Scientist: The target is osmotically inducible protein C from Flavobacteriaceae: MGAFASCILKNVERFSGMMKFSYTKATIEVNATRLENPPRMEHLIYNVTIYTNDKKLNTDLLKKNIEKFGTIYNTVKLSCAISGTVSVKQHV

The starting antibody Fv, numbered sequentially along each chain, is: VH: QVQLVQSGAEVKKPGSSVKVSCKASGYTFTSYFMHWVRQAPGQGLEWIGVIGPKGGLVAYNQKFKGRATITADKSTSTAYMELSSLRSEDTAVYYCAREEGDYEPDNEILDVWGQGTLVTVSS VL: QIQLTQSPSSLSASVGDRVTITCSASSSVGDLYWYQQKPGKAPKAWIYKASNLQSGVPSRFSGSGSGTDYTLTISSLQPEDFATYYCQQDEGSDYTFGGGTKVEIK

Here is the predicted structure of the unmutated complex.
Amino acid sequence: MGAFASCILKNVERFSGMMKFSYTKATIEVNATRLENPPRMEHLIYNVTIYTNDKKLNTDLLKKNIEKFGTIYNTVKLSCAISGTVSVKQHV
Amino acid sequence: QVQLVQSGAEVKKPGSSVKVSCKASGYTFTSYFMHWVRQAPGQGLEWIGVIGPKGGLVAYNQKFKGRATITADKSTSTAYMELSSLRSEDTAVYYCAREEGDYEPDNEILDVWGQGTLVTVSS
Amino acid sequence: QIQLTQSPSSLSASVGDRVTITCSASSSVGDLYWYQQKPGKAPKAWIYKASNLQSGVPSRFSGSGSGTDYTLTISSLQPEDFATYYCQQDEGSDYTFGGGTKVEIK
């Protein structure tokens, strides 16, 4: 879970430069369900929150970009379902 | 005008490597992703991978992971794709194609393609 | 990996005919694209995000669909529409193309 979360947040930072948006904080919550025999993950759900006042941030595009280059994301999805969100909260 | 110009055709033996170049002109190279796609004779299109123009971000089709290496040189606006451990089934035309990577792209289609590079693998 | 199945694999039709090509995905995709390829040439971007025509694409072309089922339609086939058409999806690093549909003019 930690490696997955770090992979996603690292790509948020990389794409902030490329997509030319600024943010004060990004948080991620990752939850997974498990199976037995053999022990494995069944479904991984992640939720990213970007704290920014950039009204034009395309969160769908950001999500596509961070997943495109997410090494851990693309490795994990070979063996379990992944769903995720990227949303924005205004920074006061 | 936007152009992607690829290196010339190559004939290779099984087990060797090939490196295809794709020189971009007419646009800001660092604002676009570069994809590599191949097409075997009489067959459909197969995606190999993509490189982001800054920082060396790369993603590969899992089928080619370990054999394909995609790189870029910003100073010459040139992308490269190297494929190692060649087999006869790697005989194909190899294309580079760009995808807009701007802040607010309307359109993420592969909008400009190189002319293609025929790589023939035969013993 | 998401598989895209195009149907038919080839077709032959007369000038003026309405032609419909389908692209079915093994699971739901977010965005679907179409390319036109003529023999000996690189593919050309044709339709983006299922239904939006690229600049310069004739208005006789249209695209539709969502989820797993997508179509490309040519309302009145012209001689210059002889080509192979490919659909493509982009989910994560799982970029896949359909097998193509070759359109031939009778």

All structures and binding outcomes here are computed predictions, not assay results.

Light Tyr33 hydrogen-bonds to target Lys64. How would Tyr33Leu change the interaction?

Colleague: It is predicted to weaken it. No reliable pose emerges, but leucine may be a poor substitute for a polar ring beside lysine.

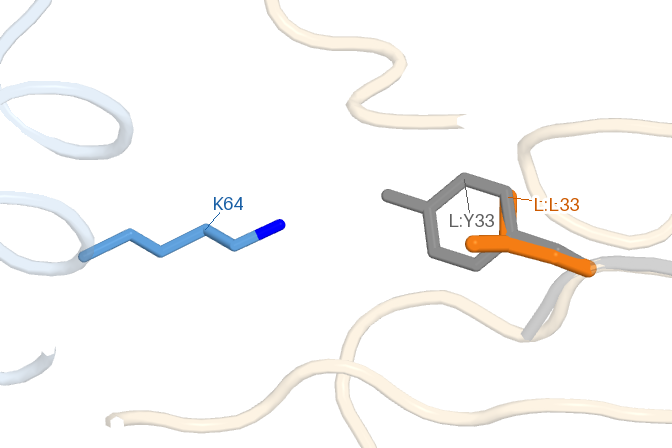
Light Tyr33Leu overlaid on the parent pose near target Lys64, with the old side chain gray, the new orange and the target blue. Each close-up shows one of several predicted models, with close polar atoms joined by dashes; the text follows the consensus of the predictions, so the two can differ.

Scientist: Heavy Gly101 grazes target Met18. Does Gly101Ile impair binding?

Colleague: No, predicted binding improves. Isoleucine rests against target Phe15 and Met18, probably covering a hydrophobic patch that glycine cannot. This becomes the parent sequence.

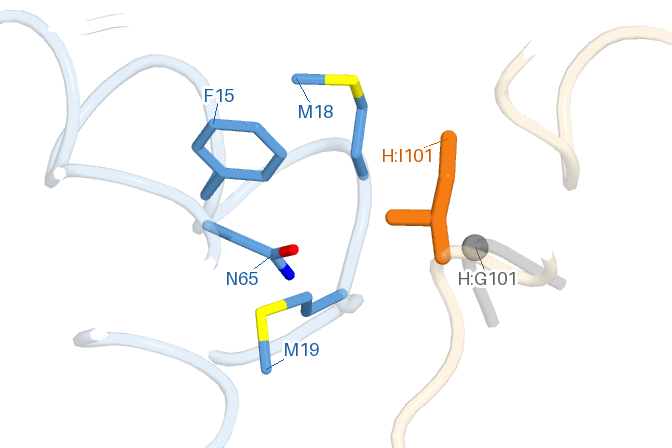
Heavy Gly101Ile with target Phe15, Met18, Met19 and Asn65.

Scientist: Heavy Phe33 contacts target Phe15, Asn65, Lys68 and Phe69, and light Tyr95 hydrogen-bonds to that lysine. Does heavy Phe33Tyr + heavy Ile101Asn + light Tyr95Glu weaken binding?

Colleague: Yes, greatly, in the prediction, and the pose is uncertain. Added polarity may disrupt hydrophobic packing, though no substitution can be singled out.

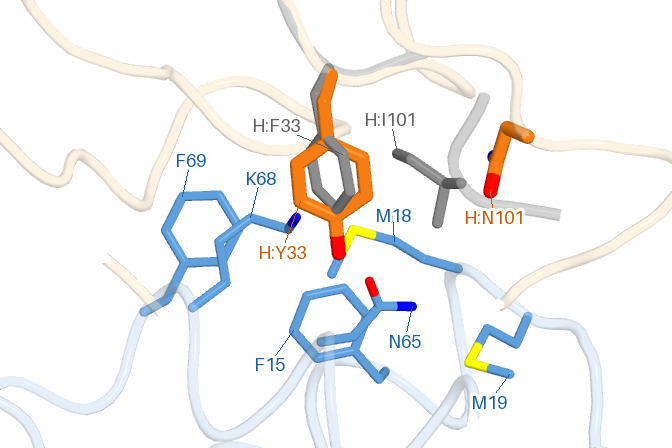
Heavy Phe33Tyr + Ile101Asn overlaid on the parent pose near target Phe15, Met18 and Phe69.

Scientist: Heavy Ala59 brushes target Lys68 and Phe69. Would Ala59Val make the binder better?

Colleague: Probably not; it looks far worse, with no dependable pose. There may be no room for a branched side chain.

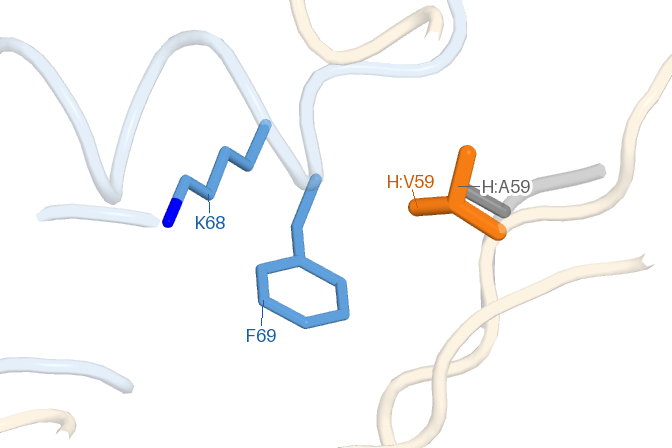
Heavy Ala59Val with target Lys68 and Phe69.

Scientist: Light Asp90 forms a salt bridge with target Lys64. How would Asp90Tyr change the interaction?

Colleague: It is expected to strengthen it, and the substitution is kept. Tyrosine lies against the lysine, which loses its hydrogen bond to light Tyr33. With light Asp31 and heavy Glu108 already pairing with that charge, packing may be worth more than another acid.

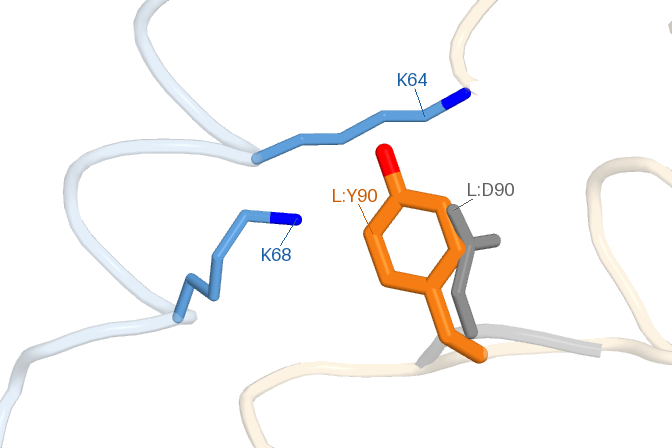
Light Asp90Tyr with target Lys64 and Lys68.

Scientist: Heavy Gly55 has no persistent target contact. Does Gly55Trp impair binding?

Colleague: Yes, predicted binding falls sharply. Tryptophan reaches target Met18, but heavy Pro53 loses contact with that methionine. The bulk may distort a loop suited to glycine.

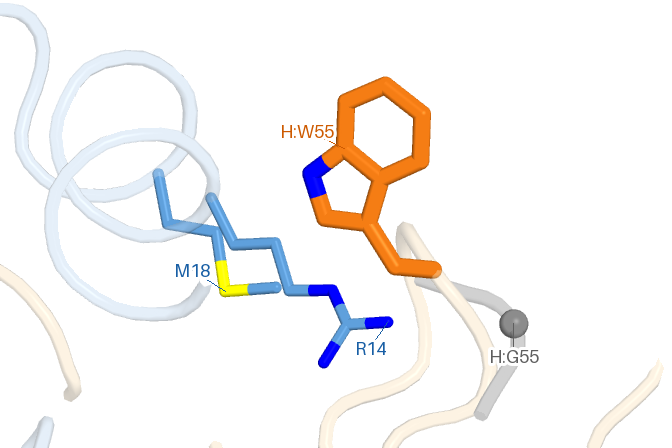
Heavy Gly55Trp with target Arg14 and Met18.

Scientist: Heavy Ser31 makes no lasting contact, heavy Tyr103 skims target Asn58 and Leu61, and heavy Asp106 leans on that leucine. Does heavy Ser31Asp + Tyr103Asp + Asp106Ser weaken binding?

Colleague: No, it strengthens modelled binding, and all three join the parent sequence. Heavy Asp31 forms a salt bridge with target Lys20, while the other two positions keep similar contacts. The bridge plausibly helps, but its effect is not isolated.

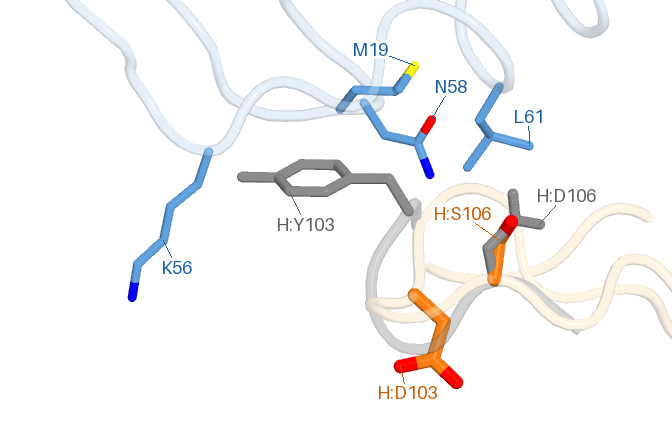
Heavy Asp106Ser + Tyr103Asp with target Met19, Lys56, Asn58 and Leu61.

Scientist: Heavy Phe33 still sits against target Phe15, Asn65, Lys68 and Phe69. Would Phe33Asp make the binder better?

Colleague: Probably not; it looks much worse. Aspartate gains a salt bridge to target Lys68 and still meets Phe69, but heavy Leu57, Ala59 and Ile101 each lose some packing. A charge pair apparently cannot replace the ring in this aromatic cluster.

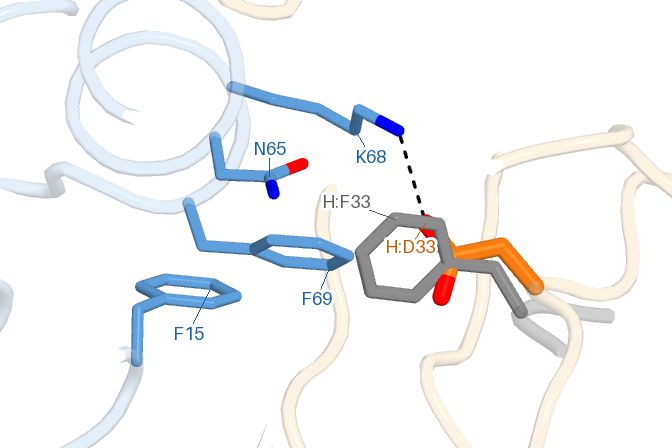
Heavy Phe33Asp with target Phe15, Asn65, Lys68 and Phe69.

Scientist: Heavy Asp31 pairs with target Lys20, and heavy Gly55 remains free. Light Glu91, near the like-charged target Glu67, hydrogen-bonds to target Tyr73 and bridges to Lys77. How would heavy Asp31Ser + heavy Gly55Phe + light Glu91Lys change the interaction?

Colleague: The prediction is weaker binding. Phenylalanine reaches target Arg14 and Met18, but light Lys91 keeps only a backbone hydrogen bond to target Lys77. Losing both salt bridges may contribute.

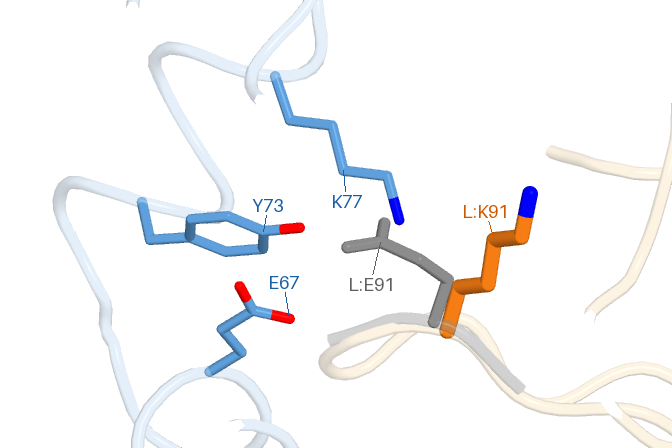
Light Glu91Lys with target Glu67, Tyr73 and Lys77.

Scientist: Heavy Val50 contacts target Lys68 and Phe69. Heavy Glu108 touches target Leu61 and bridges to Lys64, which light Tyr33 now only grazes. Does heavy Val50Ala + heavy Glu108Asp + light Tyr33Asn impair binding?

Colleague: Yes, severely, by prediction, leaving no trustworthy pose. All three side chains shrink, so they may fall short of their partners.

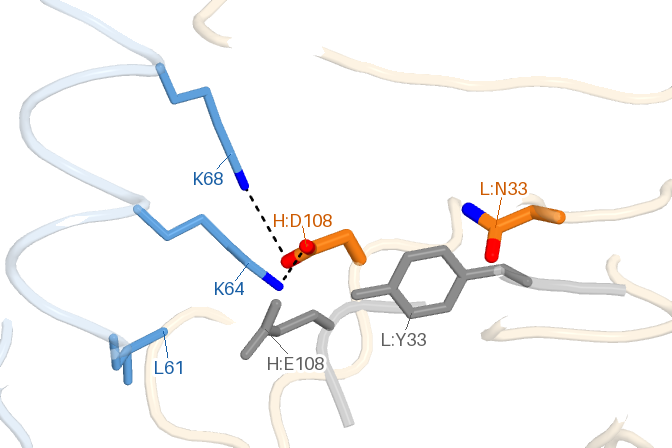
Heavy Glu108Asp + light Tyr33Asn with target Leu61, Lys64 and Lys68.

Scientist: Heavy Ile101 covers target Phe15 and Met18, light Gln54 has no regular partner, and light Glu91 holds target Tyr73 and Lys77. Does heavy Ile101Asp + light Gln54Glu + light Glu91Gly weaken binding?

Colleague: Yes, the computed loss is large, and the pose is unresolved. Placing charge on a hydrophobic patch and removing a salt bridge could both matter.

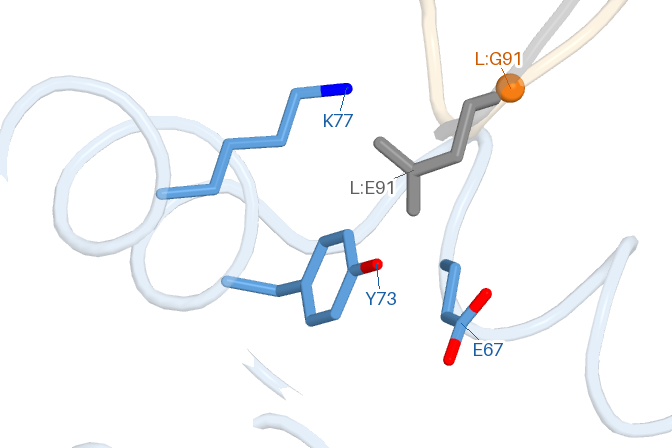
Light Glu91Gly overlaid on the parent pose near target Glu67, Tyr73 and Lys77.

Scientist: Heavy Val58 brushes target Phe69, heavy Ile101 covers that same patch, and heavy Asp103 skims target Asn58 and Leu61. Would heavy Val58Thr + Ile101Gly + Asp103Tyr make the binder better?

Colleague: Probably not; it looks far worse. Threonine remains peripheral, glycine loses contact, and tyrosine settles onto target Phe15, Met18, Asn65 and Phe69. Heavy Asp102 and Ser106 lose their packing, suggesting a costly loop rearrangement.

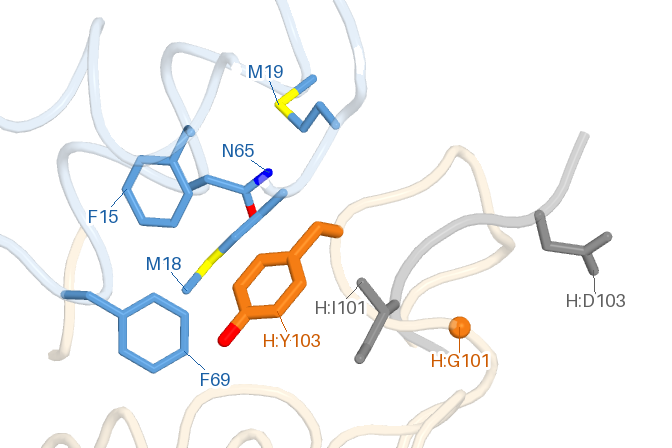
Heavy Asp103Tyr + Ile101Gly near target Phe15, Met18 and Asn65, with the parent overlaid on the new pose.

Scientist: Heavy Val50 meets target Lys68 and Phe69, light Tyr90 lies against target Lys64, and light Ser93 hydrogen-bonds to target Asn74. How would heavy Val50Ile + light Tyr90Thr + light Ser93Phe change the interaction?

Colleague: It is predicted to weaken it greatly. Without a credible pose, crowding by the larger residues and loss of the tyrosine ring are only possible explanations.

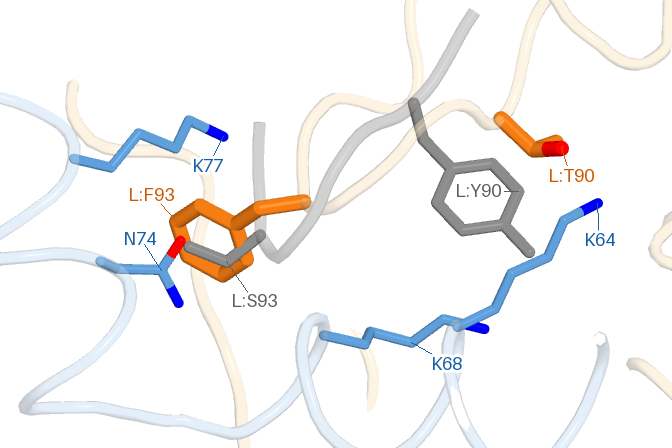
Light Ser93Phe + Tyr90Thr with target Lys64, Lys68, Asn74 and Lys77.

Scientist: Heavy Leu57 contacts target Arg14, Phe15, Met18 and Phe69. Does Leu57Met impair binding?

Colleague: No; predicted binding stays about the same. Methionine touches the same residues, probably because it is similarly sized and hydrophobic. The parent sequence keeps leucine.

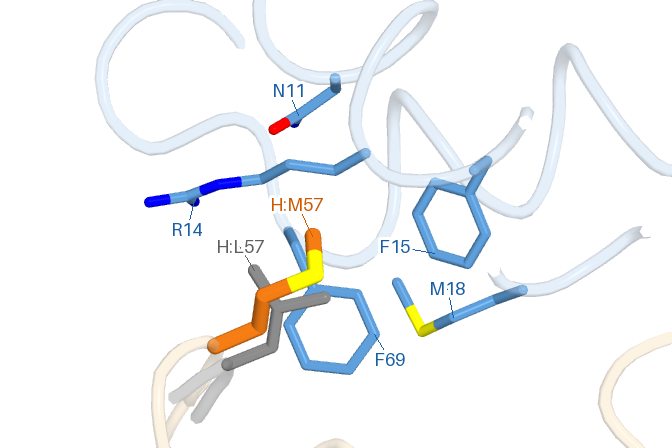
Heavy Leu57Met with target Arg14, Phe15, Met18 and Phe69.

Scientist: Heavy Glu108 bridges to target Lys64 but lies near the target's acidic Asp60. Does Glu108Tyr weaken binding?

Colleague: Yes, modelled binding drops steeply. Tyrosine hydrogen-bonds to target Asp60 and still contacts Leu61 and Lys64, but the salt bridge goes, as does packing by heavy Ser106. The bridge seems to outweigh the nearby repulsion.

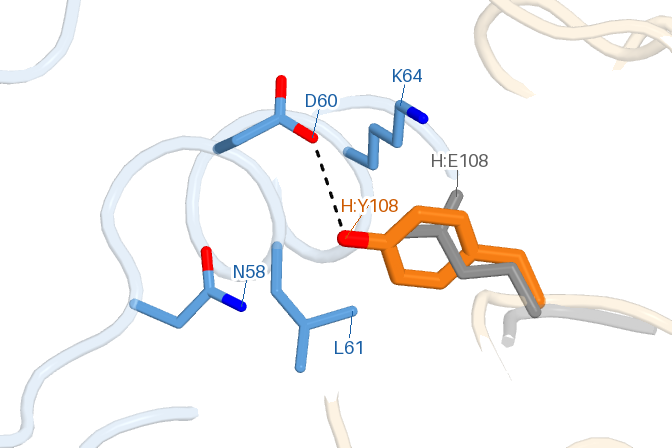
Heavy Glu108Tyr with target Asp60, Leu61 and Lys64.

Scientist: Heavy Asp102 rests on target Met19, heavy Asp103 grazes target Asn58 and Leu61, and light Glu91 engages target Tyr73 and Lys77. Would heavy Asp102Gly + heavy Asp103Tyr + light Glu91Gly make the binder better?

Colleague: Probably not; it looks worse. Tyrosine contacts target Met19, Phe21, Lys56 and Leu57 and hydrogen-bonds to Asp54. That apparently cannot repay the packing and salt bridge lost with the glycines.

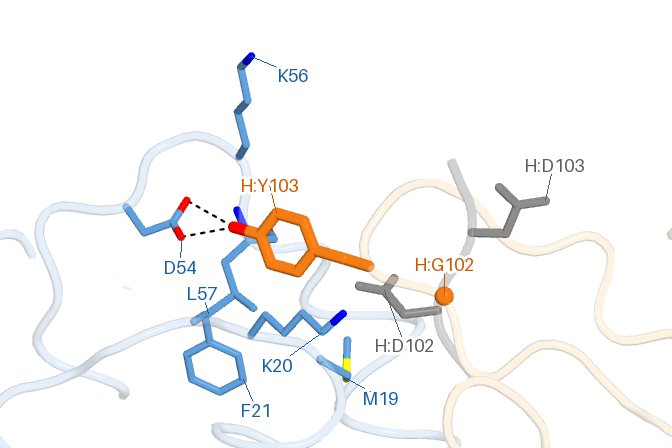
Heavy Asp103Tyr + Asp102Gly near target Met19, Phe21 and Asp54, with the parent overlaid on the new pose.

Scientist: Heavy Leu57 covers the patch around target Phe15, heavy Val58 brushes target Phe69, and light Ser93 hydrogen-bonds to target Asn74. How would heavy Leu57Ile + heavy Val58Tyr + light Ser93Asn change the interaction?

Colleague: It is expected to weaken it substantially. Both heavy positions keep their partners, but asparagine touches target Asn74 without hydrogen bonding, and heavy Phe33 and Ala59 lose some packing. Either loss could contribute.

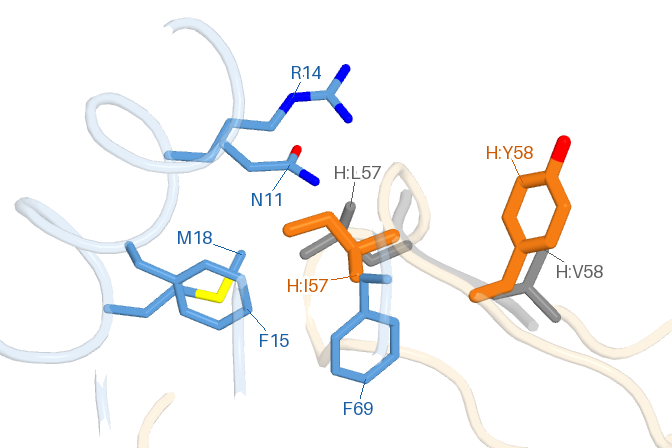
Heavy Leu57Ile + Val58Tyr with target Arg14, Phe15, Met18 and Phe69.

Scientist: Which variant ranks best overall?

Colleague: The one carrying heavy Ser31Asp + Gly101Ile + Tyr103Asp + Asp106Ser and light Asp90Tyr. It is predicted to bind far better than the start, with a confidently modelled interface: VH: QVQLVQSGAEVKKPGSSVKVSCKASGYTFTDYFMHWVRQAPGQGLEWIGVIGPKGGLVAYNQKFKGRATITADKSTSTAYMELSSLRSEDTAVYYCAREEIDDEPSNEILDVWGQGTLVTVSS VL: QIQLTQSPSSLSASVGDRVTITCSASSSVGDLYWYQQKPGKAPKAWIYKASNLQSGVPSRFSGSGSGTDYTLTISSLQPEDFATYYCQQYEGSDYTFGGGTKVEIK

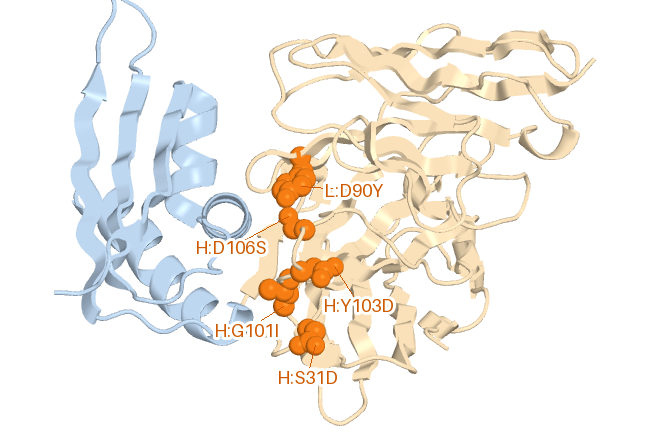
The final complex, with the target pale blue, the binder pale orange and side chains differing from the start as orange spheres.

Scientist: What does this target want from a binder?

Colleague: The predictions favor hydrophobic cover over the target's helical Phe15, Met18 and Phe69, supplied by heavy Phe33, Val50, Ile101 and either Leu57 or Met57. Target Lys64 suits light Tyr90's ring alongside the acids heavy Glu108 and light Asp31. Further acids meet the other lysines: heavy Asp31 at target Lys20, heavy Glu99 at target Lys68, and light Glu91 at target Lys77. Light Ser93 offers a small hydrogen-bonding partner to target Asn74.

They disfavor charge in the hydrophobic cluster, extra bulk at heavy Gly55 or Ala59, and replacing light Tyr33 or heavy Glu108. A new contact is not enough on its own: several variants gain one, lose packing elsewhere and rank lower.